Designing a nanobody against an acyl carrier protein

The target is an acyl carrier protein from Bacteroidota.

Target sequence: MERKEVFEKLNEIFRDVLDNEEIELNDNTCADDIEEWTSLTHIQLIVEIEKTLKLRFTSEEILEWNNVGEMVDSILAK

Starting nanobody, numbered sequentially along the chain: QVQLVESGGGLVQAGGSLRLSCAASGSTSSIETVGWYRQAPGKERELVAAIDPSDGSTYYADSVKGRFTISRDNAKNTVYLQMNSLKPEDTAVYYCAAFLGRPYKAYWGQGTQVTVSS

Predicted structure:
């Protein structure tokens, strides 16, 4: 998967799960940038990403991300 | 530091009910979300339900919607999972998890076995 394609899929997932069609992710996007991105919705986002991309994150991966760029790096390393 | 203790697991026949409890102690003021996860033998861990204690918002996995209810007693720092209409495929070790702010930090309980016989 190309990095651009991952961002496109994540944009779709975030917009749907967070119910905010204006979301446009970049490498530096973090939870503080998006009001709807809370601890609960983080869990929902992870579930939907794992389902859609058919992958599994470890607990350590999920807790180490500081921004979307690091999340995308984890996805591409799969 | 947060400690989580699950209870309420056991053996039950299909169609039966169980109520799981997750009691939190320690520095509980930082908890932002509590979730229940389960792991069946040979399968990967999966989210079952979660609750945001600040506004009462909940999430349920499709496989349990309409059968399971997550709730919280903030005065007791305890989260419950009411499991009704249990099926053999619900057999698993159930874990509660407490999720804290940034970076997202989680504390896990020891797990409680739920076995549903046919």
């Amino acid at each position: 998967m190309e990095r651009k394609e991952v961002f496109e899929k994540l944009n779709e997932i975030f917009r749907d799960v967070l119910d905010n069609e204006e979301i446009e992710l970049n490498d530096n996007t973090c939870a503080d940038d998006i009001e709807e991105w809370t601890s609960l919705t983080h869990i929902q986002l992870i579930v939907e990403i794992e389902k859609t991309l058919k992958l599994r994150f470890t607990s350590e991966e999920i807790l180490e991300w500081n921004n979307v760029g690091e999340m995308v790096d984890s996805i591409l390393a799969k | 530091q947060v400690q989580l203790v699950e209870s309420g697991g056991g053996l039950v026949q299909a169609g039966g009910s169980l109520r799981l409890s997750c009691a939190a102690s320690g520095s509980t003021s930082s908890i932002e979300t509590v979730g229940w996860y389960r792991q069946a033998p040979g399968k990967e861990r999966e989210l079952v339900a979660a609750i945001d204690p600040s506004d009462g918002s909940t999430y349920y996995a499709d496989s349990v919607k309409g059968r399971f209810t997550i709730s919280r007693d903030n005065a007791k720092n305890t989260v419950y999972l009411q499991m009704n209409s249990l099926k053999p495929e619900d057999t698993a070790v159930y874990y509660c998890a407490a999720f804290l702010g940034r970076p997202y930090k989680a504390y896990w309980g020891q797990g409680t076995q739920v076995t549903v016989s046919s």

Every structure and binding effect described here is computed, and none is measured.

Problem: The starting nanobody has no reliably modelled position on the target, so its contacts are unknown. What follows from changing its alanine 50 to methionine, aspartate 52 to glutamate and serine 57 to arginine, all in CDR2?

Solution: Predicted affinity falls. This design cannot be placed either, so no contacts explain the loss.

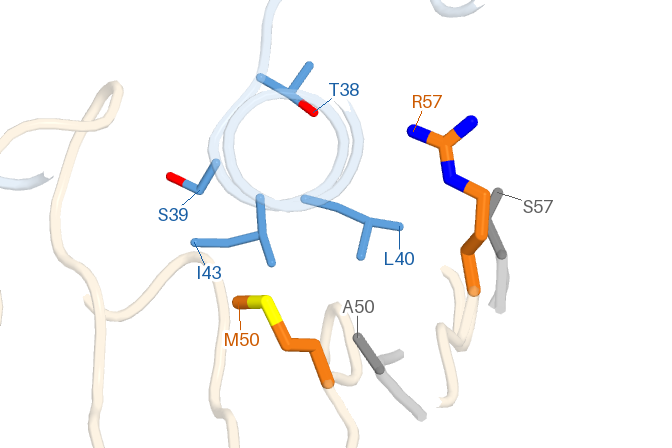
Alanine 50 to methionine and serine 57 to arginine near target Ser39, Leu40 and Ile43, with old side chains gray, new ones orange and target residues blue. Only one of the repeated predictions is pictured each time, with dashes for its possible hydrogen bonds; a bond that most other predictions lack is treated as absent in the text.

Problem: Again from the start, what if serine 57 to arginine is paired with tyrosine 104 to isoleucine in CDR3?

Solution: The pair is predicted to strengthen binding and becomes the baseline. A defined complex emerges, with Arg57 against target Leu40 and Ile104 against target His42. Either contact may help seat the nanobody.

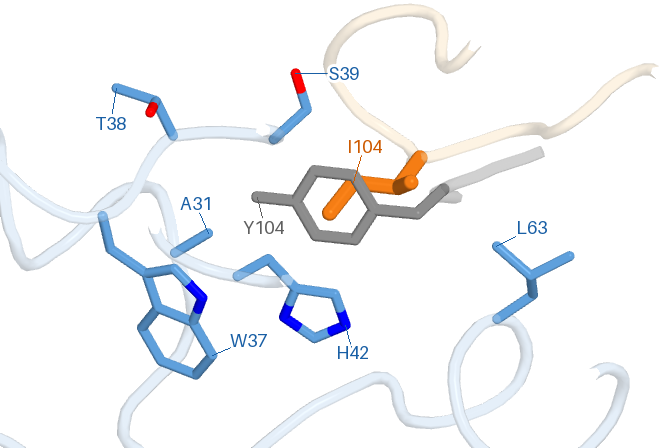
Tyrosine 104 to isoleucine, near target Trp37 and His42.

Problem: Binder Ala50 and Asp52 graze target Leu40, while Ile104 meets target His42. How does the baseline respond to alanine 50 to leucine, aspartate 52 to glutamate and isoleucine 104 to leucine?

Solution: The result is a predicted loss, and the placement becomes uncertain again. The longer CDR2 side chains may crowd target Leu40.

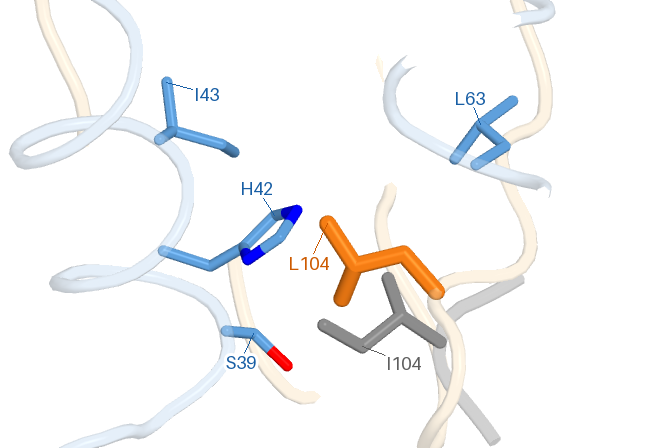
Isoleucine 104 to leucine, near target His42 and Ile43.

Problem: Tyr59 in CDR2 lies against target Gln44 and Val47, Ile104 touches target His42, and Lys105 in CDR3 has no steady partner. What about tyrosine 59 to tryptophan, isoleucine 104 to phenylalanine and lysine 105 to aspartate?

Solution: Predicted affinity rises sharply, and all three substitutions carry forward. Trp59 keeps the same partners, Asp105 brushes target Leu63, and Phe104 reaches target Ala31, Trp37, Thr38, Ser39 and His42. Binder Glu32 now meets target Ser39, while binder Arg102 contacts target Asp32 and hydrogen-bonds to the Ile34 backbone. The broad phenyl ring plausibly fits where the target's loop meets a helix, though its share of the gain is not isolated.

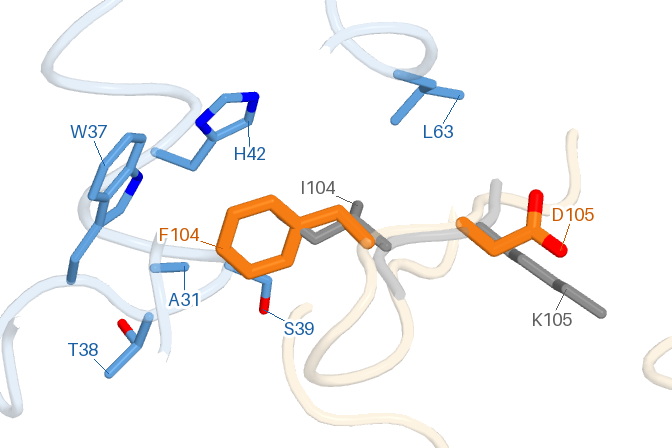
Isoleucine 104 to phenylalanine and lysine 105 to aspartate, near target Trp37, His42 and Leu63.

Problem: Trp59 rests on target Gln44 and Val47. In CDR3, Phe99 touches target Ile43 and Leu63, and Ala106 also meets that leucine. What comes of tryptophan 59 to histidine, phenylalanine 99 to histidine and alanine 106 to isoleucine?

Solution: Binding is predicted to weaken greatly, with no dependable complex. Polar histidines probably cover these hydrophobic helix residues poorly.

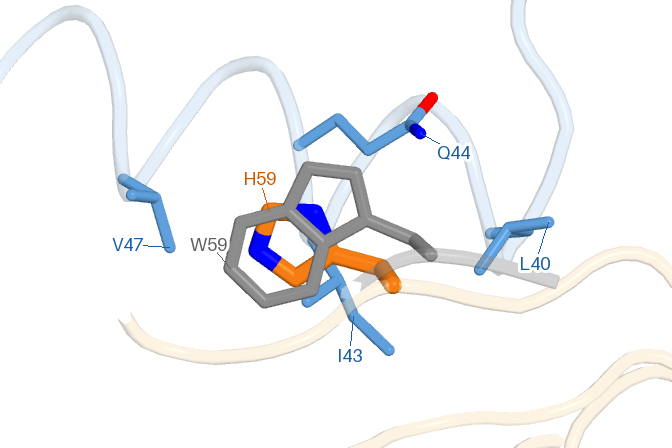
Tryptophan 59 to histidine, near target Gln44 and Val47.

Problem: Thr33 in CDR1 nestles against target Ser39 and Leu40, hydrogen-bonding to the serine and to the leucine's backbone. Binder Arg57 also touches that leucine. How do threonine 33 to isoleucine and arginine 57 to serine fare?

Solution: They bring a large predicted loss and an unresolved interface. Isoleucine lacks threonine's hydroxyl and serine lacks arginine's reach, so either could be responsible.

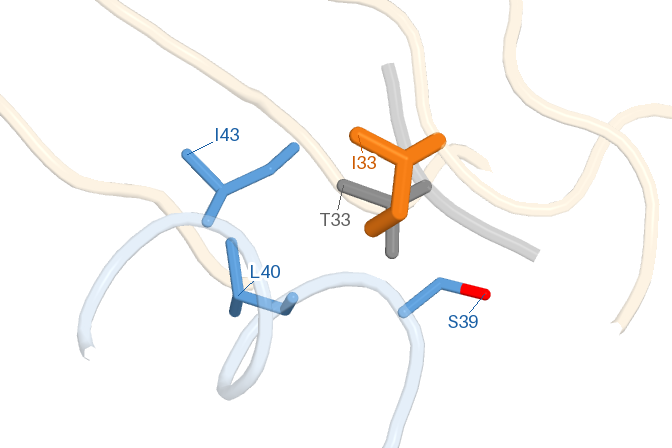
Threonine 33 to isoleucine, near target Ser39 and Leu40.

Problem: Alongside Thr33's hydrogen bonds, binder Asp52 and Leu100 (CDR3) lightly touch target Leu40 and Ser39, respectively. What happens with threonine 33 to tryptophan, aspartate 52 to valine and leucine 100 to tyrosine?

Solution: Predicted affinity falls steeply, and the nanobody has no clear position. A bulky indole may not fit where threonine made close polar contacts, although the other substitutions could contribute.

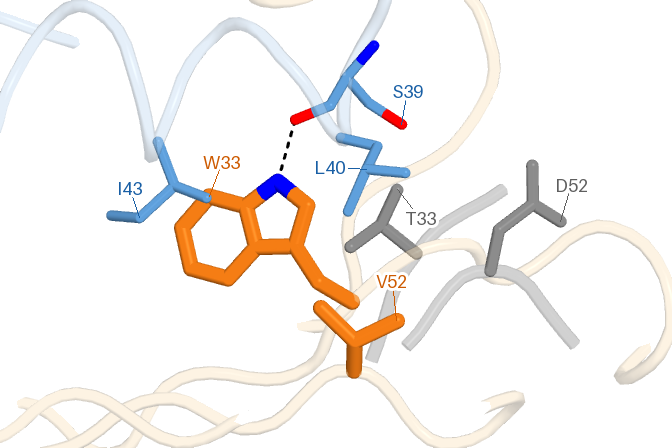
Threonine 33 to tryptophan and aspartate 52 to valine, near target Ser39 and Leu40.

Problem: Arg102 in CDR3 forms a salt bridge with target Asp32 and hydrogen-bonds to the target backbone at Ala31, Ile34, Glu35 and Trp37. Binder Phe104 lies along the same loop, and Ala106 touches target Leu63. What do arginine 102 to leucine, phenylalanine 104 to methionine and alanine 106 to lysine do?

Solution: Together they are predicted to weaken binding severely, leaving no trustworthy placement. Leucine cannot reproduce arginine's polar network, and methionine has no flat ring, so both are plausible causes.

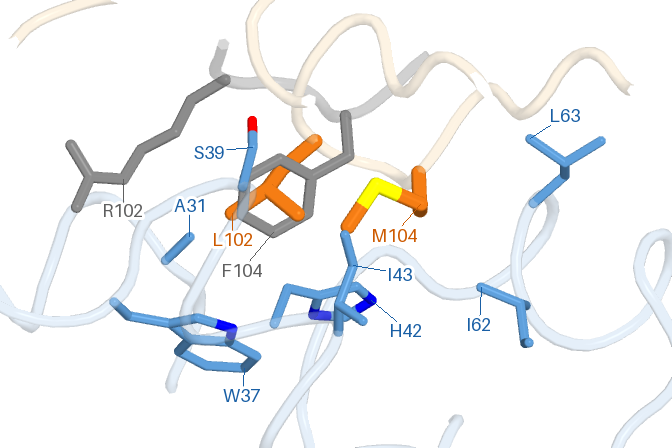
Arginine 102 to leucine and phenylalanine 104 to methionine, near target Ala31, Trp37 and His42.

Problem: Trp59 covers target Gln44 and Val47. What is the effect of tryptophan 59 to phenylalanine alone?

Solution: This is a predicted gain, and Phe59 joins the baseline. It keeps both partners, while the nanobody's framework Glu44 gains contact with target Arg56. The smaller ring may let the proteins settle together more comfortably.

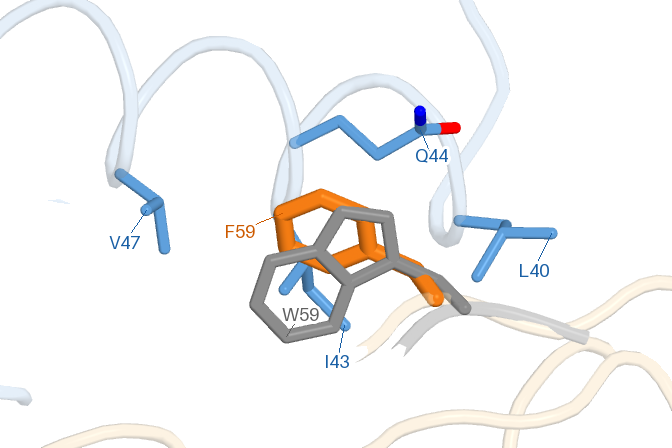
Tryptophan 59 to phenylalanine, near target Gln44 and Val47.

Problem: Phe104 sits among target Ala31, Trp37, Thr38, Ser39 and His42. What does phenylalanine 104 to lysine do?

Solution: Predicted affinity falls a long way. Lys104 instead touches target Leu63 and hydrogen-bonds to target Asn66, while binder Glu32 and Arg102 lose some contacts. A flexible, charged chain seems unable to fill the ring's site, and its new bond does not compensate.

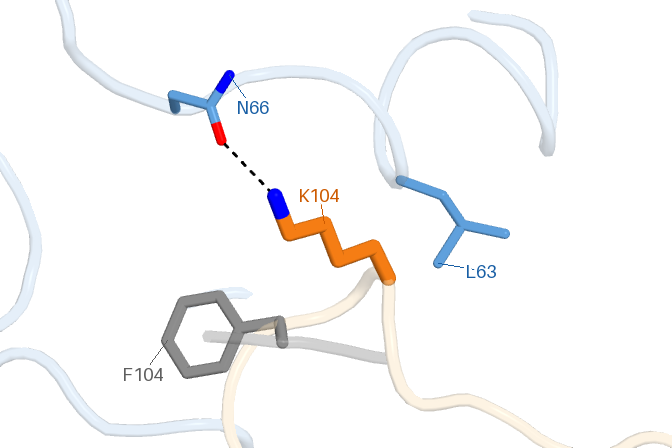
Phenylalanine 104 to lysine, near target Leu63 and Asn66, with the old binder overlaid on the new pose.

Problem: At that same site between target Ala31 and His42, how does phenylalanine 104 to tyrosine compare?

Solution: The predicted loss is large. Tyr104 retains most partners and hydrogen-bonds to the target Trp37 backbone. However, binder Glu32 loses its bond to the target Ser39 backbone, and Arg102 loses packing with target Asp32 and its bond to target Ile34. Accommodating the hydroxyl apparently disturbs neighbouring interactions.

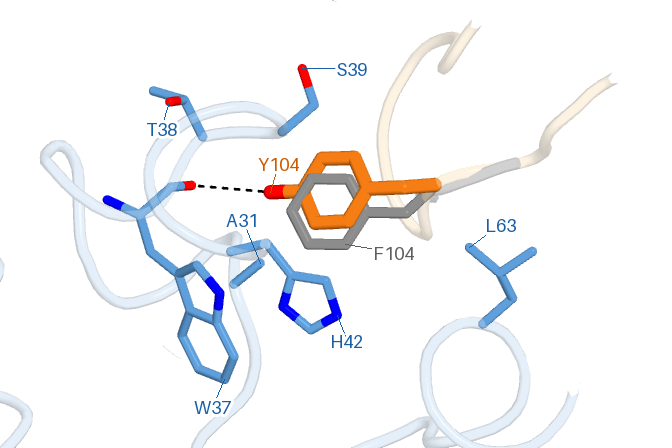
Phenylalanine 104 to tyrosine, near target Ala31, Trp37 and His42.

Problem: Arg57 leans on target Leu40, and Phe59 on target Gln44 and Val47. What follows from arginine 57 to tyrosine with phenylalanine 59 to glutamate?

Solution: Binding is predicted to weaken greatly, and the complex becomes uncertain. A carboxylate is probably a poor partner for valine, though Tyr57 may also cost something.

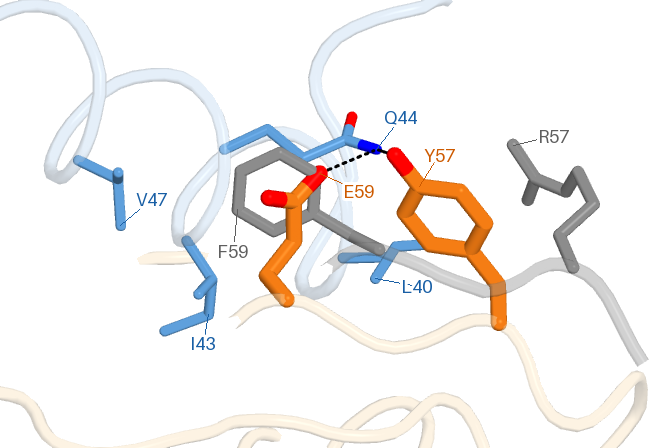
Phenylalanine 59 to glutamate and arginine 57 to tyrosine, near target Leu40, Gln44 and Val47.

Problem: Phe99 spans target Ile43 and Leu63. How does phenylalanine 99 to leucine fare?

Solution: Predicted affinity falls. Leu99 touches target Ser39 and Ile43 but no longer Leu63, suggesting that reach matters here as well as hydrophobicity.

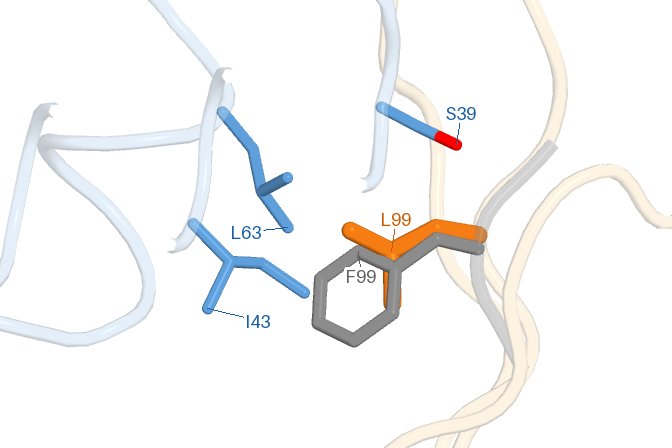
Phenylalanine 99 to leucine, near target Ser39, Ile43 and Leu63.

Problem: Thr33 hydrogen-bonds to target Ser39 and Leu40, Leu100 skims that serine, and Asp105 grazes target Leu63. What about threonine 33 to isoleucine, leucine 100 to methionine and aspartate 105 to tyrosine?

Solution: A large predicted loss follows, with no settled interface. Every design replacing Thr33 fares badly, which points to its hydroxyl, but each also carries other substitutions.

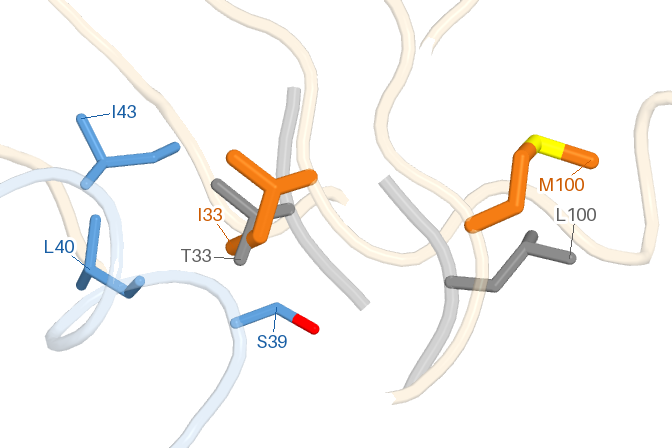
Threonine 33 to isoleucine and leucine 100 to methionine, near target Ser39 and Leu40.

Problem: With Phe59 against target Gln44 and Val47, what does phenylalanine 59 to tyrosine do?

Solution: It is predicted to weaken binding. Tyr59 keeps both partners, but binder Glu44 loses target Arg56. The local contacts do not explain the preference, though phenylalanine may fit better because it is smaller and less polar than tyrosine or tryptophan.

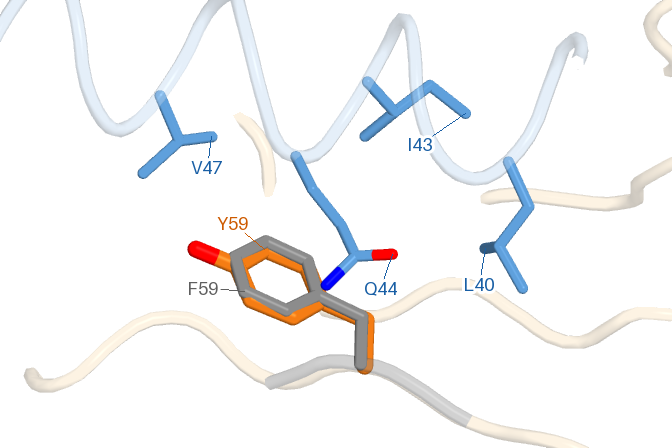
Phenylalanine 59 to tyrosine, near target Gln44 and Val47.

Problem: Glu32 in CDR1 hydrogen-bonds to both the side chain and backbone of target Ser39. What comes of glutamate 32 to tyrosine?

Solution: Predicted affinity falls sharply. Tyr32 only brushes the serine, and binder Arg102 loses its bonds to the target backbone at Ile34 and Glu35. The carboxylate likely anchors this edge of the interface.

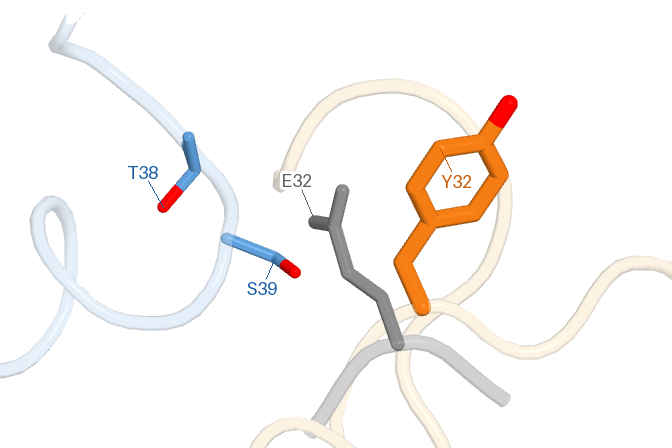
Glutamate 32 to tyrosine, near target Thr38 and Ser39.

Problem: Ala50 makes faint contact with target Leu40 and Ile43, while Phe99 bridges target Ile43 and Leu63. How do alanine 50 to glycine and phenylalanine 99 to histidine fare?

Solution: The design suffers a large predicted loss and cannot be placed reliably. Histidine may be too polar for this patch, and glycine may loosen CDR2.

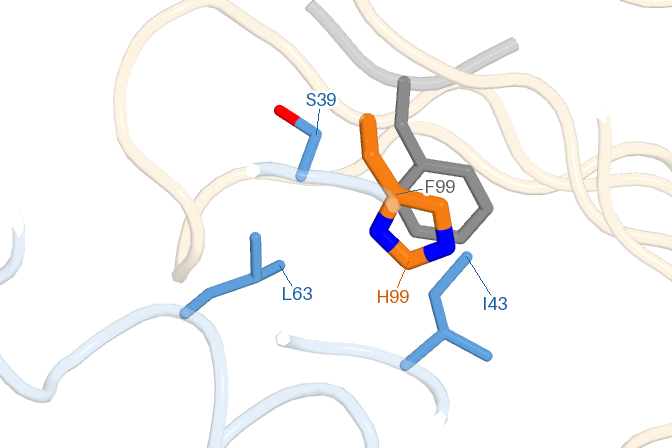
Phenylalanine 99 to histidine, near target Ile43 and Leu63.

Problem: Phe99 covers target Ile43 and Leu63, Phe104 lies by target Trp37 and His42, and Asp105 just reaches target Leu63. What happens with phenylalanine 99 to aspartate, phenylalanine 104 to leucine and aspartate 105 to tryptophan?

Solution: Binding is predicted to weaken severely, with no clear interface. Removing both rings and placing a charge beside hydrophobic residues probably contribute, though the effects cannot be separated.

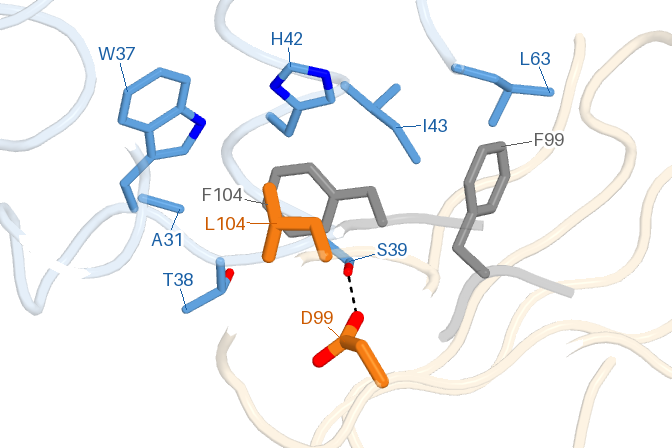
Phenylalanine 104 to leucine and phenylalanine 99 to aspartate, near target His42, Ile43 and Leu63.

The best design overall carries serine 57 to arginine, tyrosine 59 to phenylalanine, tyrosine 104 to phenylalanine and lysine 105 to aspartate. Its predicted affinity is far above the starting nanobody's, and its interface is confidently modelled.

Final sequence: QVQLVESGGGLVQAGGSLRLSCAASGSTSSIETVGWYRQAPGKERELVAAIDPSDGRTFYADSVKGRFTISRDNAKNTVYLQMNSLKPEDTAVYYCAAFLGRPFDAYWGQGTQVTVSS

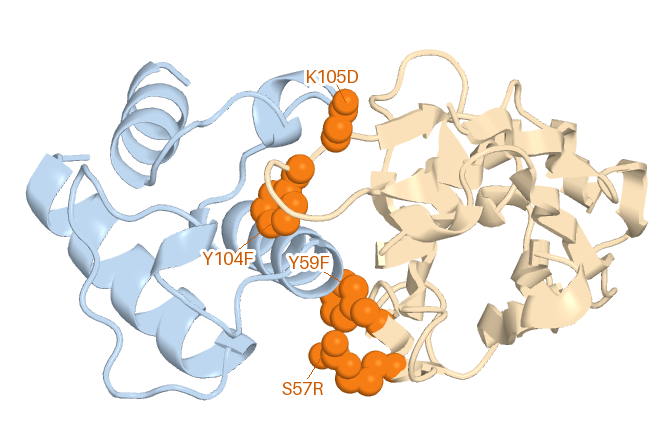
The final complex, with the target pale blue, the binder pale orange and side chains that differ from the start as orange spheres.

The predictions favor a binder that pairs precise polar contacts with nonpolar rings. Glu32 and the small, hydroxyl-bearing Thr33 hydrogen-bond around target Ser39, while Arg102 engages target Asp32 and the adjoining backbone. Phenylalanine is the best residue tried at binder position 104 beside target Trp37 and His42, at 99 across target Ile43 and Leu63, and at 59 over target Gln44 and Val47. Supporting contacts come from Arg57 on target Leu40 and from the framework, with Leu47 on target Ile43 and Val47, Glu44 on target Arg56, and Asp62 salt-bridged to target Lys51. The predictions disfavor exchanging the polar anchors for hydrophobic bulk, replacing the three phenylalanines with charged or smaller side chains, and adding even a hydroxyl to the ring at 59 or 104.